Scientist: The target is dihydromonapterin reductase from Pseudomonadota: MSQSPILITGGAQRLGLHCAERLLDDGHPVIVTYRREREAVAALRARGALTLQADFATRAGIEAFIVSLKAQTRSLRAVVHNASEWLADPDPEAAGETFERLFQVHMQAPYLINLAARELLEACQEPQRDIVHITDSVVRRGAAEQAAYAASKAGLESLTLSFAARFAPAIQVNAIAPGLVMLGEATHTNRRVPGPGVVYQTLRYLLDNDYVTGTVIAVDGGESLGAG

The starting design is an 83-residue minibinder: MSKAKREALEYIEAAIARLEKIKAKGLPNPEDVAELNDWLKQLRKQRSKVRAAKKMSRQLTYAWQDVINGAMEFIWHMEKLLS

Folding the sequences together gives this model.
């Protein structure tokens, strides 16, 4: 029984890169998307990852990516929607463009990709198939200076629930909502701080558990609940 | 100065110092230089807001923490690249 690949969007930078590397270490075939060619993309390719250029800020870019994906694989074990942009609310003259961009990247891309990827996931011969949305714990607490960003991530959490209902039981759909997982890296204390590994641990849990769907898992140490 | 305010300034100053060290070494990609300068701008803005605040509200605390968290992802990546 051959392994089907795991797709990670935005998998050549930051959190996505960490997850892509950990999945390769665990023996999964991996497909990553990237926006700009960088050394991390070449390194993933050298490790055997399939790398696909994608621009999720436009509908045309999303649709072009779907065509490329279907040309490159007949099946998927999982889709991890990690591609993201963090943008503050701009001056009013740019607000519409910022909102539209965040909608495209965080909501429309996962929506269209999930619909197109359903057949690839259903073609997977392994016993479990997953979609995972990477959202943000900001949804639970709000952000005074990033309203459009927080709203787009809330929309992605809503898509999690709707696709979980629609795709059950064949495909599980869940979200991981990270908190400030890099915050402790700013100090020179020797305190133990979480890094991006806590997100991968949660991803691993979802990939290995065949009875979890429709959940949003906050990975924030309680920060969004106002624990001070 | 309150403990919360002192903590905020410690985090912000540490992040600024690391970005300035990266800047002094030089980044070859002009897009990375632009991103670095944008993070410095955002961190300096949060520093000013924290310094001016009479007390640390929940939203002010979230604001500087969000910027630190985002900047540290960039800093971690760039420091690894330059090592």
């Amino acid at each position: 029984m051959s392994q089907s690949p795991i797709l990670i969007t935005g998998g050549a930078q930051r959190l996505g890169l960490h997850c892509a590397e950990r999945l390769l270490d665990d023996g999964h075939p991996v497909i990553v998307t990237y926006r700009r060619e960088r050394e991390a993309v070449a390194a993933l390719r050298a490790r055997g990852a399939l790398t696909l250029q994608a621009d999720f800020a436009t509908r045309a870019g999303i649709e072009a990516f779907i065509v490329s994906l279907k040309a490159q694989t007949r099946s998927l074990r999982a889709v991890v929607h990690n591609a993201s942009e963090w943008l503050a609310d701009p001056d009013p003259e740019a607000a519409g463009e910022t909102f539209e961009r965040l909608f495209q990247v965080h909501m429309q891309a996962p929506y269209l990709i999930n619909l197109a990827a359903r057949e690839l996931l259903e073609a997977c011969q392994e016993p479990q198939r997953d979609i995972v949305h990477i959202t943000d714990s900001v949804v639970r607490r709000g952000a005074a200076e990033q309203a459009a960003y927080a709203a787009s991530k809330a929309g992605l959490e809503s898509l999690t629930l709707s696709f979980a209902a629609r795709f059950a039981p064949a495909i599980q759909v869940n979200a991981i909502a990270p908190g400030l997982v890099m915050l402790g890296e700013a100090t020179h204390t020797n305190r133990r701080v979480p890094g991006p590994g806590v997100v991968y641990q949660t991803l691993r849990y979802l990939l290995d558990n065949d009875y979890v769907t429709g959940t949003v898992i906050a990975v924030d140490g309680g920060e969004s609940l106002g624990a001070g | 100065m309150s403990k919360a305010k002192r903590e905020a300034l410690e985090y912000i100053e540490a992040a600024i110092a690391r970005l300035e060290k990266i800047k002094a070494k030089g980044l070859p990609n002009p897009e990375d230089v632009a991103e670095l300068n944008d993070w410095l701008k955002q961190l300096r803005k949060q520093r000013s807001k924290v310094r001016a605040a009479k007390k640390m509200s929940r939203q002010l605390t979230y604001a500087w923490q969000d910027v630190i968290n985002g900047a540290m992802e960039f800093i971690w990546h760039m420091e690894k690249l330059l090592s």

What does the site look like?

Colleague: Every structure and binding outcome here is computed, not measured. Binder helix 3 lies along target L180 to A186, where binder N69 hydrogen-bonds to the backbone. Binder acids pair with target R14, R36, R38 and R141, helix 2 meets target W86 and E145, and helix 1 reaches target L183 and T187.

Scientist: What happens with N69M in the binder?

Colleague: Predicted binding is weaker. Asparagine hydrogen-bonds to the backbone of target V181, M182 and L183, whereas the methionine variant cannot be placed reliably. Its missing amide is a likely cause. The starting design remains the baseline.

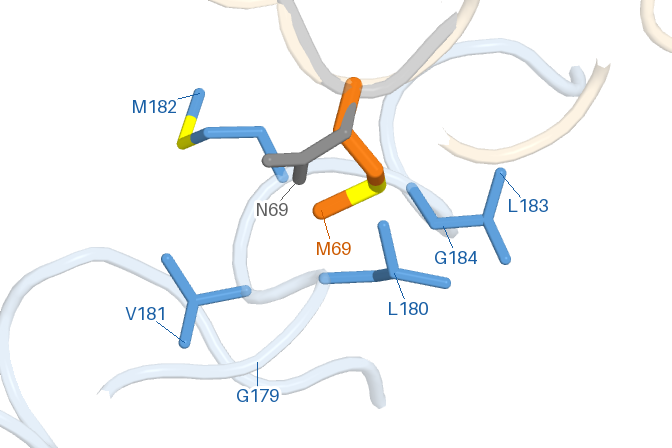
N69M laid onto the earlier pose near target V181, M182 and L183, with the old side chain gray, the new one orange and target residues blue. Each close-up shows one of several predicted models, with close polar atoms joined by dashes; the description keeps to bonds found in a majority of the models.

Scientist: And W39F, on helix 2?

Colleague: Predicted affinity is about the same, so the baseline stays. Either ring rests against target W86, suggesting that the smaller one suffices. Binder Y11 also gains a hydrogen bond to target T189.

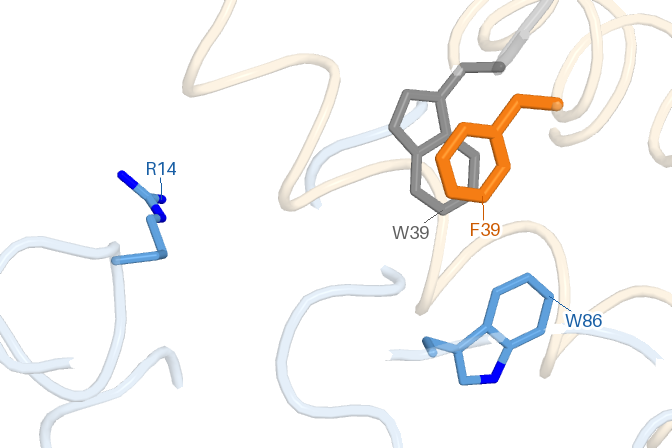
W39F beside target R14 and W86.

Scientist: What about R58L with M72L, on helix 3?

Colleague: Predicted affinity decreases, and neither is kept. Binder R58 only grazes target G226, while M72 sits against target M182, E185 and A186. That makes M72L the likelier cause, but the variant has no dependable pose and neither mutation is tested alone.

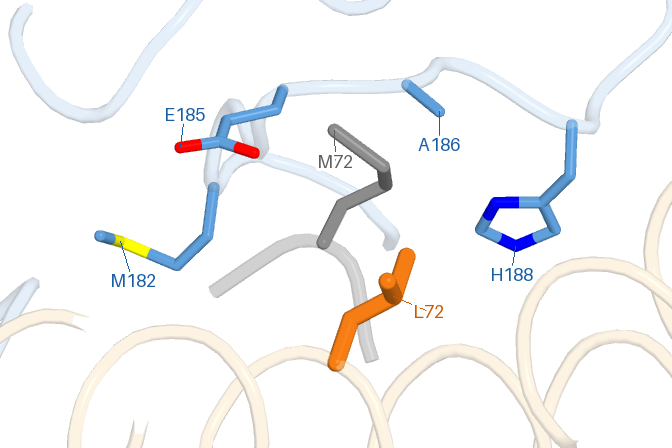
M72L near target M182, E185 and A186.

Scientist: How do A15G, I68Y, N69E and E73Q fare together?

Colleague: They give weaker predicted binding and are dropped. The binder's placement becomes uncertain. Glutamate lacks the hydrogen-bond donor of N69, tyrosine may crowd target L183, and glycine may loosen helix 1. E73Q also removes a charge beside target R14, so the blame cannot be assigned.

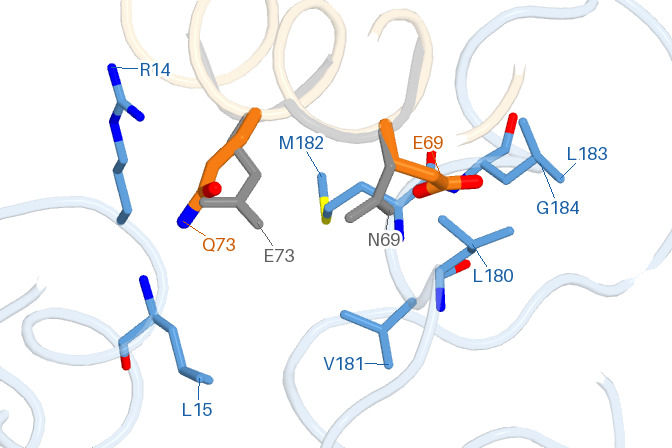
N69E and E73Q laid onto the earlier pose, near target R14 and L180 to G184.

Scientist: What do E31K, E35R, R58M and Y62R do?

Colleague: Predicted affinity decreases, leaving the baseline unchanged. Binder E31 and E35 originally form salt bridges with target R36 and R14, and Y62 leans on target R141. All three become positive, so repulsion is plausible, although there is no trustworthy pose to show it.

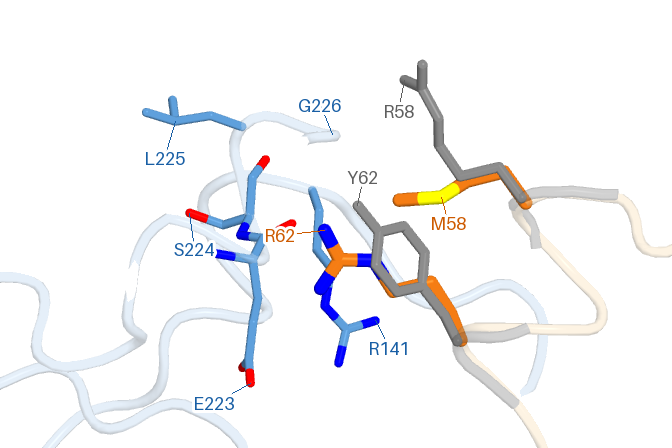
Y62R and R58M laid onto the earlier pose, near target R141 and E223 to G226.

Scientist: And L81E, near the end of helix 3?

Colleague: Predicted binding is stronger, and this becomes the baseline. Leucine hardly reaches target E39; glutamate hydrogen-bonds to its backbone and lies against target R38, so an acid seems to suit this polar edge. Binder E73 and W76 gain contacts with target R14, although E35 loses its salt bridge there.

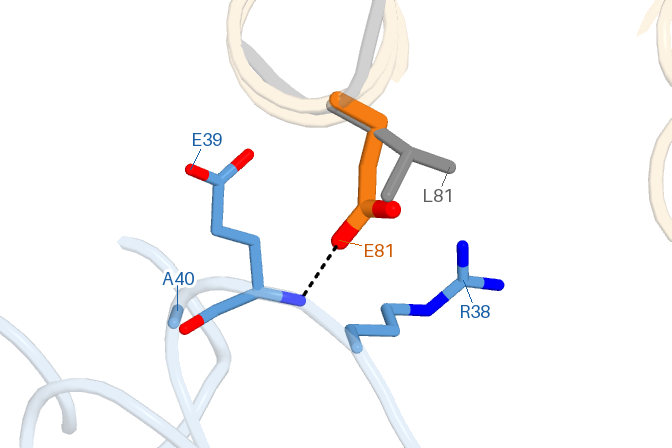
L81E near target R38, E39 and A40, with the old binder laid onto the new pose.

Scientist: What about adding I68V and G70H, in the same helix?

Colleague: Predicted affinity increases greatly, and both join the baseline. Valine keeps isoleucine's contact with target L183. Glycine has no lasting partner, but histidine presses against target W86 and hydrogen-bonds to it. Binder V67 now meets that tryptophan too, and the E35 salt bridge returns. Engaging the target's indole ring may explain the gain, though the two mutations are not separated.

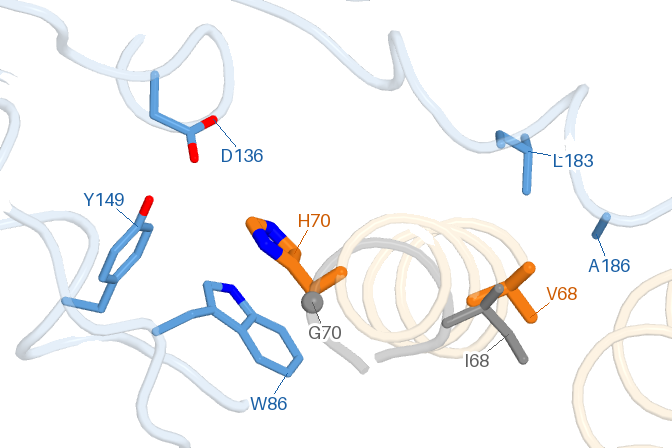
I68V and G70H with target W86, Y149 and L183.

Scientist: How does N69S compare?

Colleague: Predicted binding is weaker, so asparagine stays. Serine still bonds to the backbone of target M182 and L183 but loses V181, and binder H77 loses its backbone bond to target R14. Serine's short hydroxyl group apparently replaces the amide only in part.

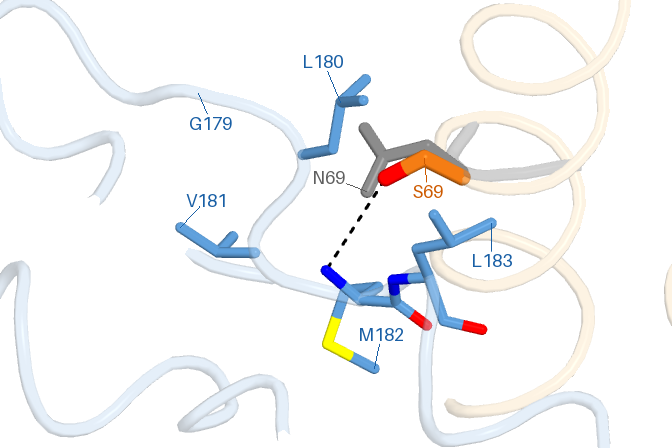
N69S beside target G179 to L183.

Scientist: And E10R with K80R?

Colleague: Predicted affinity is essentially unchanged, and neither is adopted. Binder position 10 touches target T187 with either charge. At 80, arginine preserves the salt bridge to target E21 and adds contact with target L17, without evident benefit.

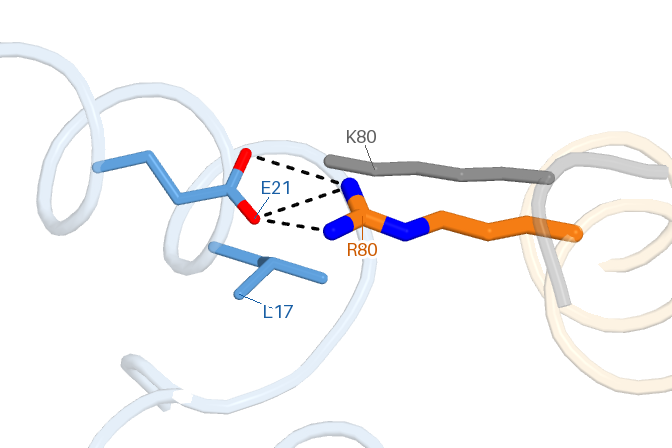
K80R with target L17 and E21.

Scientist: What does E81M do?

Colleague: Predicted affinity decreases. In the current baseline, binder E81 forms a salt bridge with target R38, while methionine merely brushes target E39. Binder H77 also loses its bond to target R14. Glutamate stays, and its advantage over both leucine and methionine suggests that charge matters here.

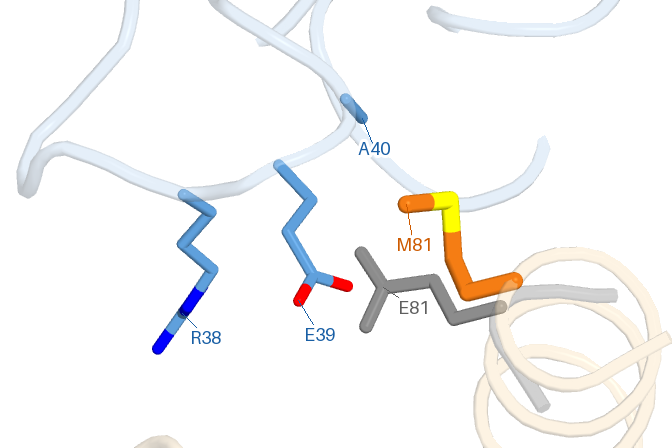
E81M near target R38 and E39.

Scientist: What about Y11D, W39I, N69K and E73Q?

Colleague: Predicted binding is far weaker, and the set is discarded. The binder shifts. Its K69 loses the backbone hydrogen bonds and, despite pairing with target E223, sits near positively charged target R141. Binder I39 lets go of target W86 and D11 leaves target L183, while Q73 still touches target M182. New contacts with target H188 seem not to compensate, though no single cause is isolated.

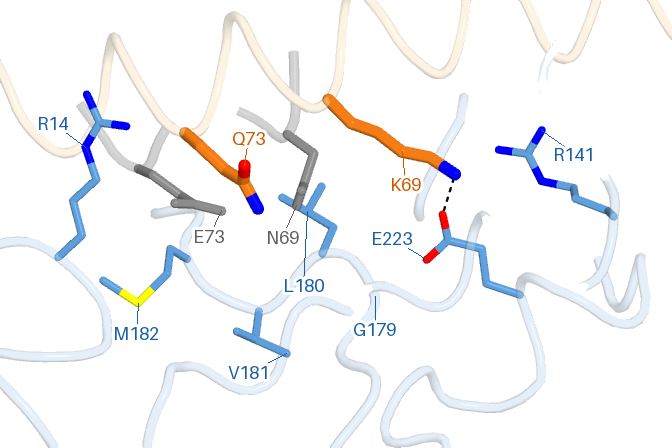
N69K and E73Q among target R141, L180, M182 and E223.

Scientist: How about Y62G with V67Y?

Colleague: The pair weakens predicted binding, so the baseline holds. Binder Y67 keeps contact with target W86 and adds a hydrogen bond to target E145, but G62 gives up most of the contact with target R141. That loss, glycine's flexibility in a helix, or the added bulk at 67 could be responsible.

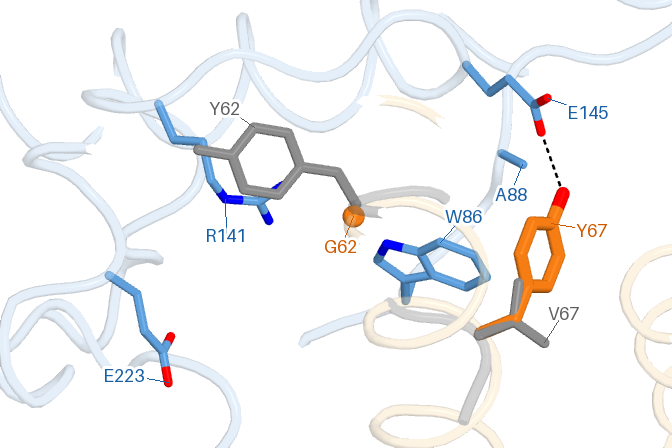
V67Y and Y62G with target W86, R141 and E145.

Scientist: And E7F, E31Q, Q65L and E73K?

Colleague: Predicted affinity decreases, and none is retained. Binder positions 7 and 31 lose salt bridges to target R191 and R36, and K73 brings positive charge against target R14. Binder L65 keeps glutamine's contacts with target L180 and L183, so the charge changes are the more natural suspects.

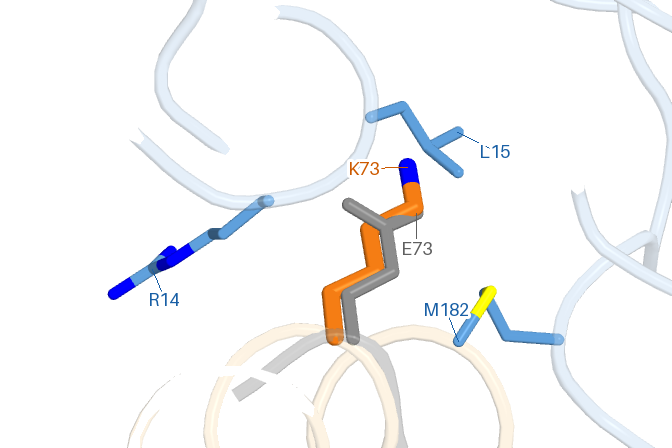
E73K beside target R14 and M182.

Scientist: What comes of N29D, W39F, Y62D and H77Q?

Colleague: Predicted binding is stronger, and all four enter the baseline. Binder D29, in a loop, turns a glancing contact with target R36 into a salt bridge, and D62 adds one with target R141. Binder F39 stays on target W86, while Q77 keeps histidine's contacts with target Q13 and R14. The new charge pairs are a plausible explanation, but neither is tested alone.

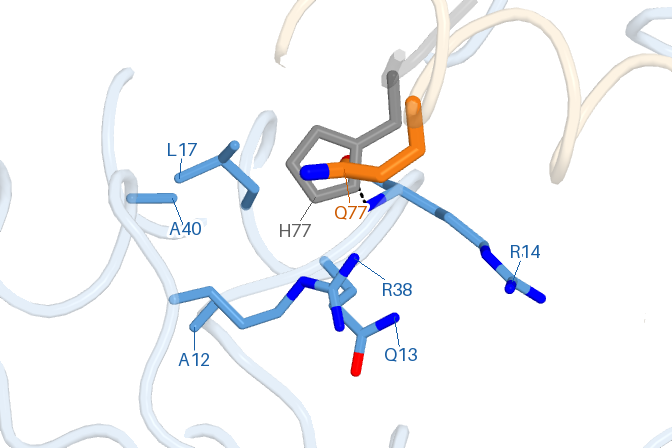
H77Q near target Q13, R14 and L17.

Scientist: What about K45Q, D62E, E73V and M78F?

Colleague: Predicted affinity decreases sharply, so the baseline stands. The local contacts hardly explain it: binder 45 has no steady partner either way, E62 still pairs with target R141, and 78 still skims target R38. Valine at 73 touches target R14 and M182, but removes an acid and generally suits helices poorly. Elsewhere, binder Y11, N69 and F74 lose some packing.

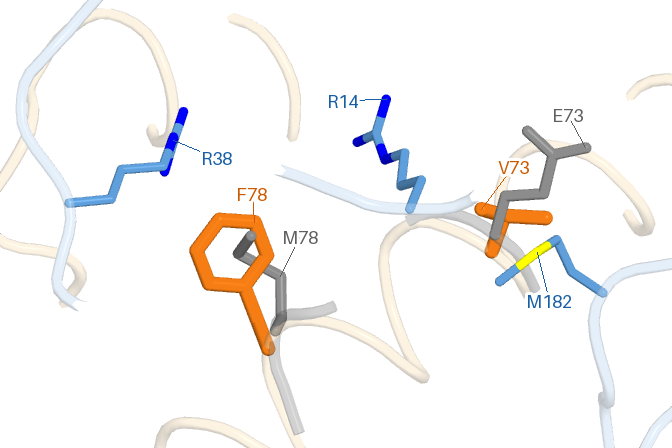
E73V and M78F with target R14, R38 and M182.

Scientist: And Y11Q with D62W?

Colleague: Predicted binding is comparable, and the baseline is kept. Binder Q11 trades much of tyrosine's packing for a backbone hydrogen bond to target G184. Binder W62 lies against target R141 without the salt bridge. Both positions may be tolerant, or the effects may offset each other.

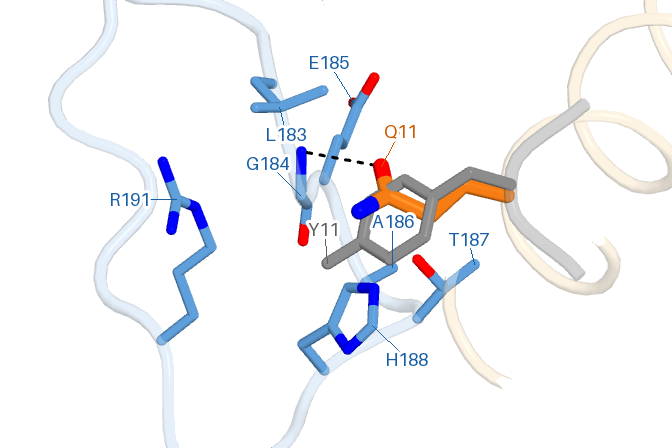
Y11Q near target L183, G184 and T187.

Scientist: Which design comes out best overall?

Colleague: The one carrying N29D, W39F, Y62D, I68V, G70H, H77Q and L81E, with far stronger predicted binding than the start: MSKAKREALEYIEAAIARLEKIKAKGLPDPEDVAELNDFLKQLRKQRSKVRAAKKMSRQLTDAWQDVVNHAMEFIWQMEKELS

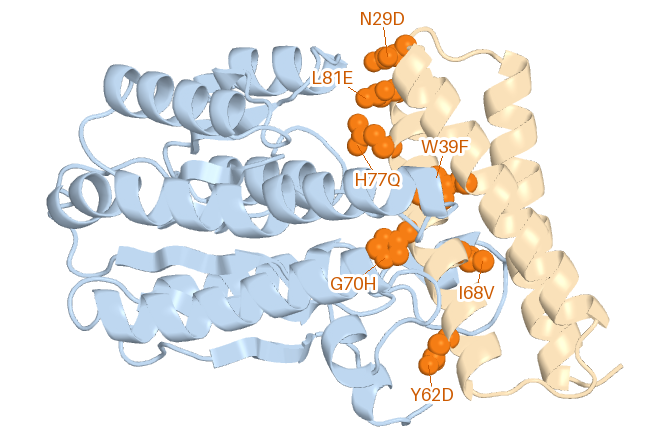
The whole final complex, with the target pale blue, the binder pale orange and side chains that differ from the start as orange spheres.

Scientist: So what does this target want from a binder?

Colleague: The predictions favor asparagine at binder 69, bonding to the backbone of target V181 to L183, with methionine at 72 nearby. They favor valine at 68 together with histidine at 70, against target L183 and W86 respectively. Either tryptophan or phenylalanine serves at 39.

Around that core, they favor acids facing the target's arginines, most clearly at binder 81 and, from combined mutations, at 29, 31, 35 and 73. Binder 62 appears to accept aspartate or an aromatic ring against target R141, and 80 accepts lysine or arginine opposite target E21.

They argue against replacing binder N69 or putting a hydrophobic residue at 81 and, less certainly, against glycine at 62 or positive charges beside the target's arginines.